# A nanobody against a bacterial WYL domain-containing protein

An aspartate, the first of three in a row where a strand runs into a loop, marks this site on a bacterial WYL domain-containing protein. The target sequence may represent just one domain of that protein, and the binder is a nanobody (VHH).

Target sequence: MHSTNYRRTLITVASDTRAQKGTEPPHGKGSIAERQYVLLHNREYQLTSDELIFTVYADRQGIPAQERGRALKEYYAQGRACLRSSPLAKSYGWGFHFDDDGLLALVPVDSQRYAELIEDDSVTKLPAMRSKRA

Starting nanobody: QWQLVESGGGLVQAGGSLRLSCTASGFTVRSTRMAWYRQTAGNEREWVAFITSSGEIFYAKSVKGRFTISRDNAKNTVYLQMNSLKPEDTAVYYCATRWLLDEYIGTFHWGQGTPVTVSS

Computed backbone of the complex, before any changes:
């Protein structure tokens, strides 16, 4: 099975981002960014990346709760884009911090916590994908 | 069969201290992710402190410097020492753990909760 999970990692904002602070995505659009933000905001370290990405997919597809166990296995039978491609990190100023168990939190780029994680040598830094090809 | 049992909650004056205990049975707390969460009425549970499976410790911003999480492997118990308590720390406190049953999915396992009331 494929996985998008990370451990002991900070996905940093994209090198070409214009965001100077963690910014909430527009409400009411149903975008990937909005859905990820809602699931993670104030729910720090409760989800893995695989769970977050699948939950957004399953919610958008209208998959009933009782079917999600099977649907998850089917979803990850092939490779999926990881959170380096998330608009939250590419455009909205949010890092993703994964702890040692792979549970994640949003970290605003302008926060003291983000700066602490950048300076923590035990945390791997991995930039979000650029919005423009290099 | 596994179980988590919290204890040590109660009523305390602002500025006071409490020590919460969480005793595990059916599994060992050694090298297991252990966490404290809290919940006020009408709100979602929020994390307070956790020890990762590798032993790294994290605190929520609102409690850092006041609360200390620790683990006693011989007693199979996790503690939360809460100092300089404030009325906003009033909540039901839950001990929790999480296993990944396969590489992609885990489940949270919760205790029954222990209520803490901090009066002003």
């Amino acid at each position: 099975m494929h996985s998008t999970n990370y451990r002991r990692t900070l996905i940093t904002v994209a090198s070409d981002t214009r965001a100077q602070k963690g910014t909430e995505p527009p409400h009411g659009k149903g975008s990937i960014a909005e859905r990820q933000y809602v699931l993670l905001h104030n729910r720090e370290y409760q989800l893995t990346s695989d769970e977050l990405i699948f939950t957004v997919y399953a919610d958008r597809q209208g998959i009933p709760a009782q079917e999600r166990g099977r649907a998850l296995k089917e979803y990850y039978a092939q490779g999926r884009a990881c959170l380096r491609s998330s608009p939250l990190a590419k455009s909205y100023g949010w890092g993703f911090h994964f702890d040692d168990d792979g549970l994640l939190a949003l970290v605003p780029v302008d926060s003291q916590r983000y700066a602490e994680l950048i300076e923590d040598d035990s945390v791997t830094k991995l930039p979000a994908m650029r919005s423009k090809r290099a | 069969q596994w179980q988590l049992v919290e204890s040590g909650g109660g009523l305390v004056q602002a500025g006071g201290s409490l020590r919460l205990s969480c005793t595990a049975s059916g599994f060992t707390v050694r090298s297991t992710r252990m966490a404290w969460y809290r919940q006020t009425a009408g709100n979602e549970r929020e994390w307070v402190a956790f020890i990762t499976s590798s032993g790294e410790i994290f605190y929520a911003k609102s409690v850092k410097g006041r609360f200390t999480i620790s683990r006693d492997n011989a007693k199979n118990t996790v503690y939360l020492q809460m100092n300089s308590l404030k009325p906003e720390d009033t909540a039901v406190y839950y001990c929790a753990t999480r296993w990944l049953l396969d590489e992609y999915i885990g489940t949270f396992h919760w205790g029954q909760g222990t209520p803490v009331t901090v009066s002003s």

Residues are numbered sequentially along each chain, not by an antibody scheme. All structures and outcomes here come from computation, and none has been measured in an experiment. Each trial makes one substitution in the working design, the best so far, and is compared with it.

## Trial 1: R33H

With R33H in CDR1, predicted affinity is far lower. The arginine forms salt bridges with target D99 and D101 and rests against target L103. Histidine is shorter and mostly neutral, so it probably cannot span the two carboxylates, although the variant has no reliable pose to confirm this.

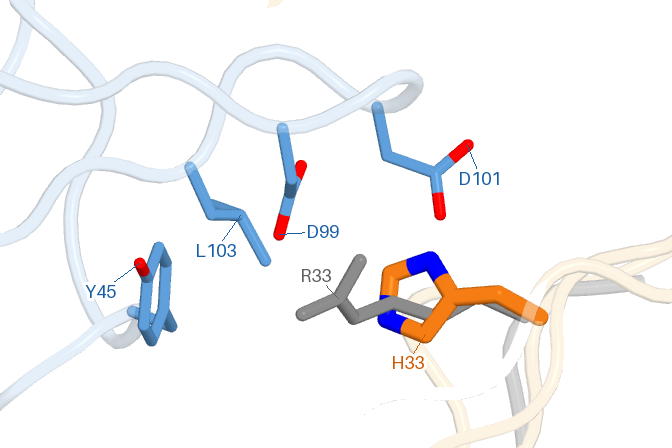
R33H laid onto the earlier design's pose, with the old side chain gray, the new one orange, and target Y45, D99, D101 and L103 blue. Here and below, any dashes link polar atoms that lie close in one sampled model; only those that persist from model to model count as bonds in the text.

## Trial 2: E103H

E103H in CDR3 leaves predicted affinity about the same. The glutamate has no persistent partner, while the histidine lies against target M1. That contact at the end of the chain appears to add little, and the working design keeps E103.

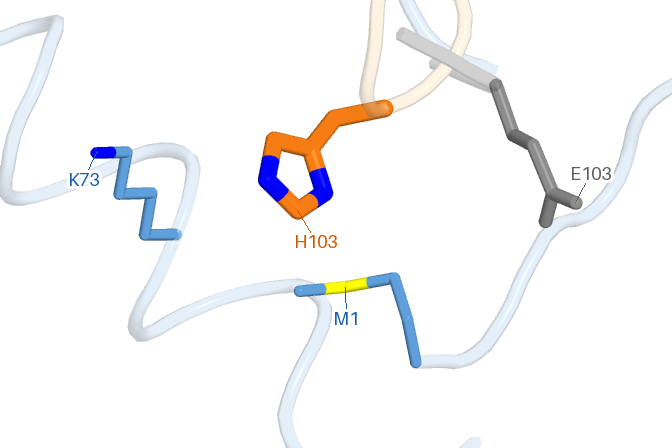
E103H beside target M1 and K73.

## Trial 3: R33W

The CDR1 substitution R33W comes out far behind in the prediction. As with histidine, the complex cannot be placed with confidence. Tryptophan offers a broad surface but no charge for target D99 and D101, which suggests that bulk cannot replace arginine's salt bridges.

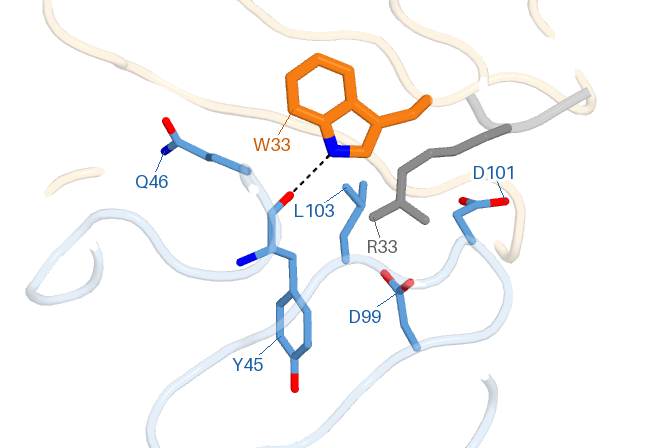
R33W with target Y45, Q46, D99, D101 and L103.

## Trial 4: F108W

Predicted affinity is higher with F108W in CDR3. Phenylalanine touches only target Q46; tryptophan keeps that contact, reaches target L103 and hydrogen-bonds to the Q46 backbone. Binder R98 gives up its own bond to that backbone, while binder Y104 gains contact with target D50 and Y76. The larger ring and its NH donor plausibly explain the gain, and W108 enters the working design.

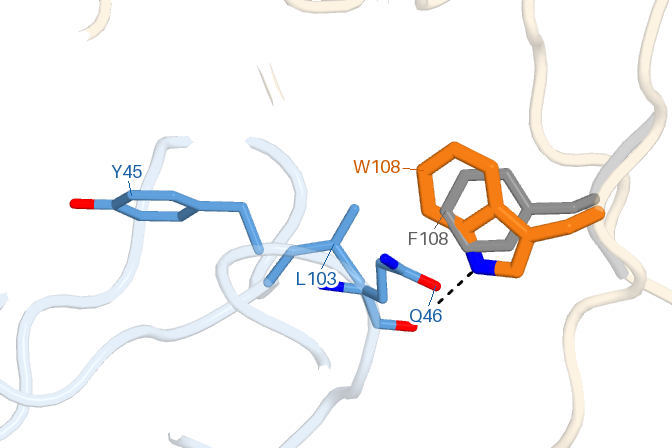
F108W next to target Y45, Q46 and L103.

## Trial 5: T107I

T107I, also in CDR3, comes out ahead in the prediction. Neither threonine nor the more hydrophobic isoleucine touches the target consistently, so the contacts do not explain the result. I107 is carried forward with W108.

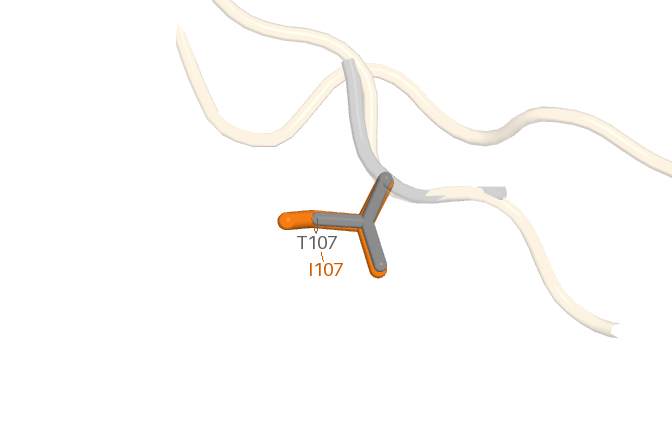
T107I, with no target residue near enough to be drawn.

## Trial 6: F58Y

In CDR2, F58Y gives higher predicted affinity. Both rings lie against target H97 and D99. Nearby, binder E56 gains contact with target D100, and binder T52 loses contact with target D99. The added hydroxyl may suit these polar surroundings, but it makes no identified hydrogen bond. The working design now carries Y58, I107 and W108.

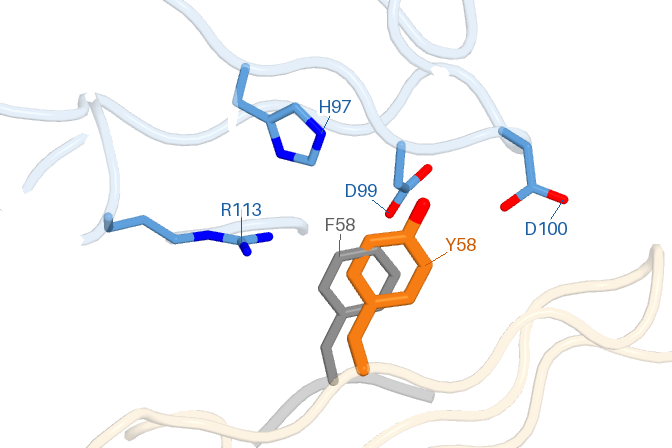
F58Y with target H97, D99, D100 and R113.

## Trial 7: Y58R

Y58R, at the same CDR2 position, falls behind in the prediction. Arginine keeps the contact with target H97 but not with D99, despite its complementary charge. Among other shifts, binder E56 gains a hydrogen bond to the backbone of target D100, while binder T52 loses its bond to that residue. A ring seems to fit better than a flexible cation, and Y58 stays.

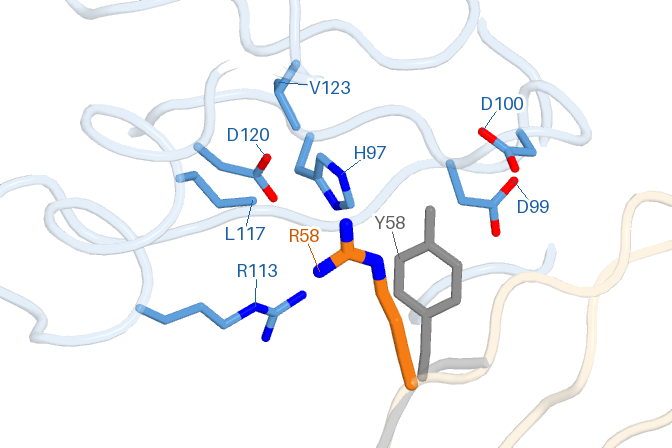
Y58R among target residues including H97, D99, D100 and R113.

## Trial 8: F50L

Predicted affinity is much lower after F50L in CDR2. Phenylalanine spans target Y45 and D99, whereas leucine reaches only Y45. Binder T52 also loses its hydrogen bond to target D100, and gains elsewhere, including a salt bridge from binder E44 to target R43, do not compensate. Hydrophobicity alone is apparently insufficient without the ring's shape and reach.

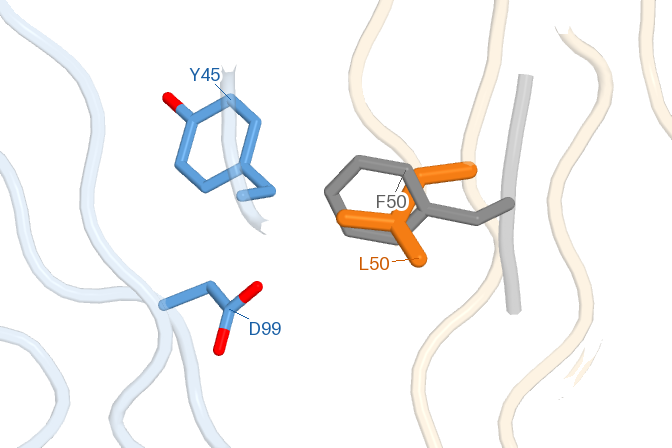
F50L against target Y45 and D99.

## Trial 9: F50N

F50N in CDR2 also comes out far behind in the prediction. The small, polar asparagine only grazes target Y45 and D99, where phenylalanine packs against both. Together with leucine, it points to a need for a broad aromatic face, and F50 is retained.

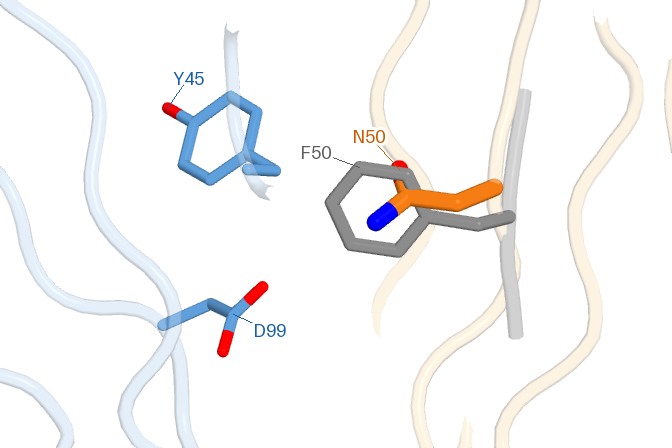
F50N against target Y45 and D99.

## Trial 10: S54T

The prediction is essentially unchanged by S54T in CDR2. Serine and threonine each hydrogen-bond to target D100, so the shared hydroxyl probably does the work while the extra methyl is tolerated. The working design keeps S54.

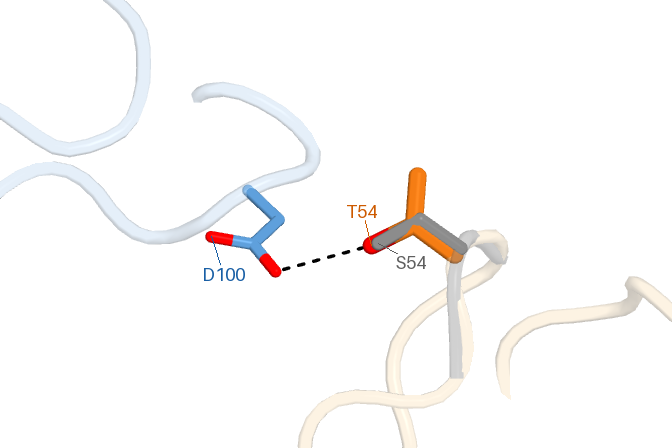
S54T beside target D100.

## Trial 11: Y58T

Y58T in CDR2 makes predicted affinity far lower. The tyrosine's packing against target H97 and D99 disappears, and threonine merely brushes target R113. It is probably too short for this surface. That reading fits the series: the two rings reach both partners, arginine reaches one, and threonine reaches neither.

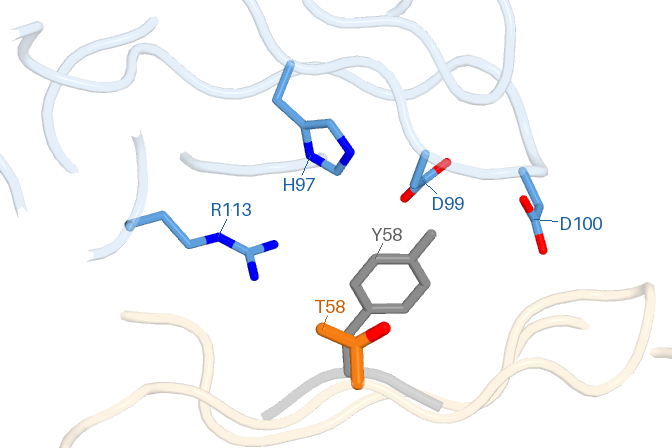
Y58T with target H97, D99, D100 and R113.

## Trial 12: R98M

With R98M in CDR3, the design drops far behind in the prediction. Methionine preserves the packing against target L103 but cannot form arginine's salt bridge with target E51. Binder Y104 also trades target L72 and Y76 for S3 and T48. The missing charge is the likely cause, perhaps compounded by this change in the loop's contacts.

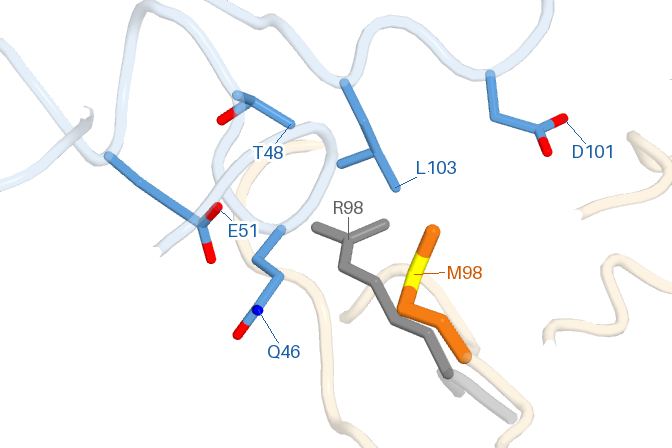
R98M with target Q46, T48, E51, D101 and L103.

## Trial 13: T52N

T52N in CDR2 yields much lower predicted affinity. Threonine hydrogen-bonds to target D100 and sits against D100 and D101, while asparagine makes only glancing contact with the three aspartates. Although an amide can donate hydrogen bonds, its donor lies farther from the backbone, which may be a poor match for this loop.

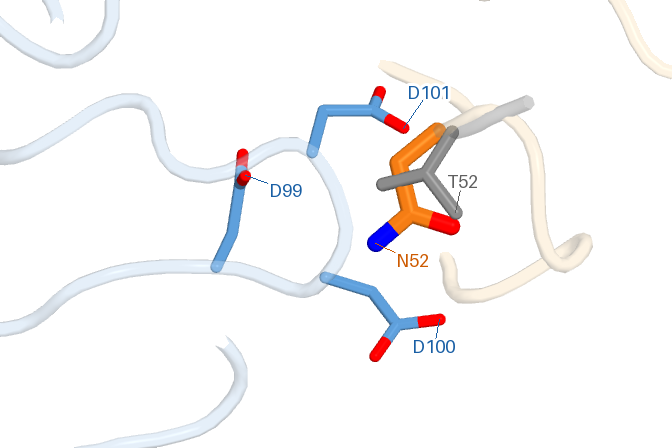
T52N facing target D99, D100 and D101.

## Trial 14: Y104E

Predicted affinity is far lower for Y104E in CDR3. Tyrosine contacts target M1, D50, L72 and Y76 and hydrogen-bonds to the backbone of target H2. Glutamate keeps only M1 and L72. Lost packing and the lost bond probably both matter, and a negative charge near target D50 may add repulsion.

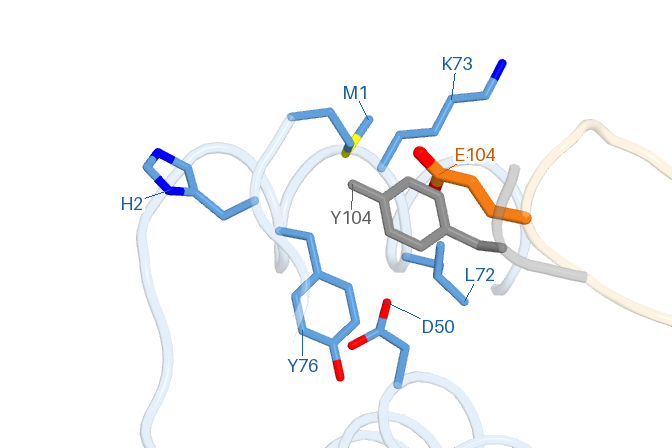
Y104E among target M1, H2, D50, L72, K73 and Y76.

## Trial 15: I105V

I105V in CDR3 comes out about level in the prediction. Isoleucine leans on target L72, while valine, one carbon smaller, only skims target E51 and L72. This packing seems to contribute little, and I105 stays in the working design.

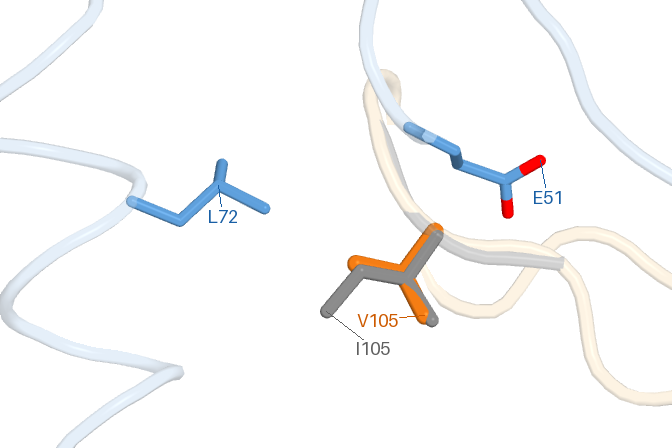
I105V near target E51 and L72.

## Trial 16: E56R

The charge reversal E56R in CDR2 lands far behind in the prediction. Glutamate forms a salt bridge with target R8 and packs against both R8 and D100; arginine hardly reaches D100. The whole pose shifts, separating binder W47 from target Y45 and binder F50 from target D99. Despite the nearby aspartates, this position appears to answer to target R8, which would repel another arginine.

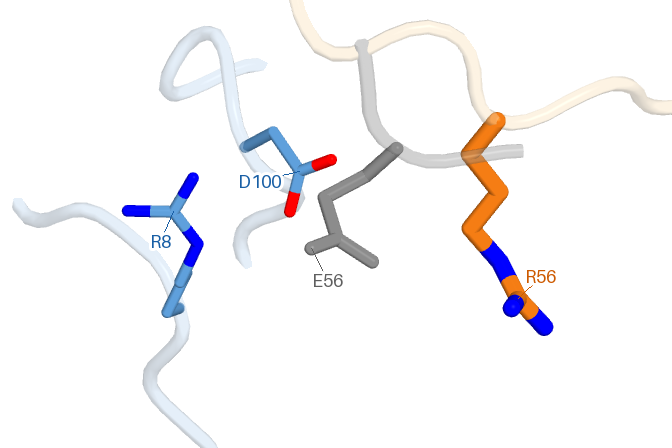
E56R with target R8 and D100.

## Trial 17: G106Y

With G106Y in CDR3, predicted affinity is lower. Glycine's backbone hydrogen-bonds to target E51, whereas tyrosine loses the bond and scarcely meets that residue. Binder Y104 loses target D50, binder I105 trades target L72 for G69, and binder Y58 loses target H97. A bulky side chain probably disturbs the close approach that glycine allows, and G106 is kept.

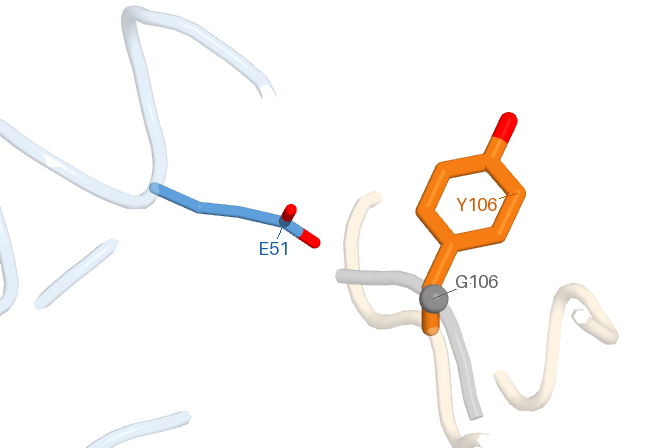
G106Y beside target E51.

## The design with F58Y, T107I and F108W

The best design overall combines F58Y, T107I and F108W. Its predicted affinity is far higher than that of the starting nanobody, and its interface is modelled with confidence.

Final nanobody: QWQLVESGGGLVQAGGSLRLSCTASGFTVRSTRMAWYRQTAGNEREWVAFITSSGEIYYAKSVKGRFTISRDNAKNTVYLQMNSLKPEDTAVYYCATRWLLDEYIGIWHWGQGTPVTVSS

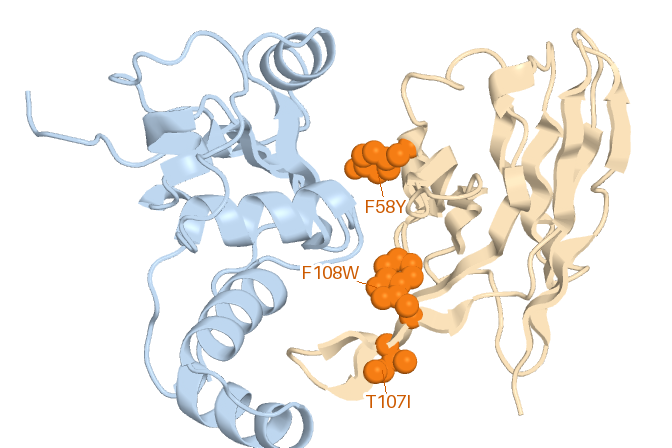
The whole final complex, with the target pale blue, the binder pale orange and the side chains changed by F58Y, T107I and F108W as orange spheres.

## What this target wants from a binder

The predictions favor charges matched to specific partners: binder R33 with target D99 and D101, binder R98 with target E51, and binder E56 with target R8. Along target D100 and D101, the small hydroxyl residues T52, S53 and S54 of the binder supply hydrogen bonds, with threonine about as suitable as serine at 54.

Aromatic side chains carry much of the packing. The preferred binder residues are F50 against target Y45 and D99, Y58 against target H97 and D99, Y104 between the target's N-terminus and helices, and W108 against target Q46 and L103. In CDR3, the predictions also favor glycine at 106 and, for unexplained reasons, isoleucine at 107, while E103H and I105V make little difference. Binder Y37, E44, W47, S53 and D102 contact the target in the model but remain untested.

The changes that the predictions disfavor are removing or reversing the paired charges at binder 33, 56 and 98, replacing the rings at 50, 58 and 104 with nonaromatic side chains, exchanging the hydroxyl at 52 for an amide, and adding bulk at 106. The site's acidity is no general invitation to add positive charge, since arginine at either 56 or 58 lowers predicted affinity.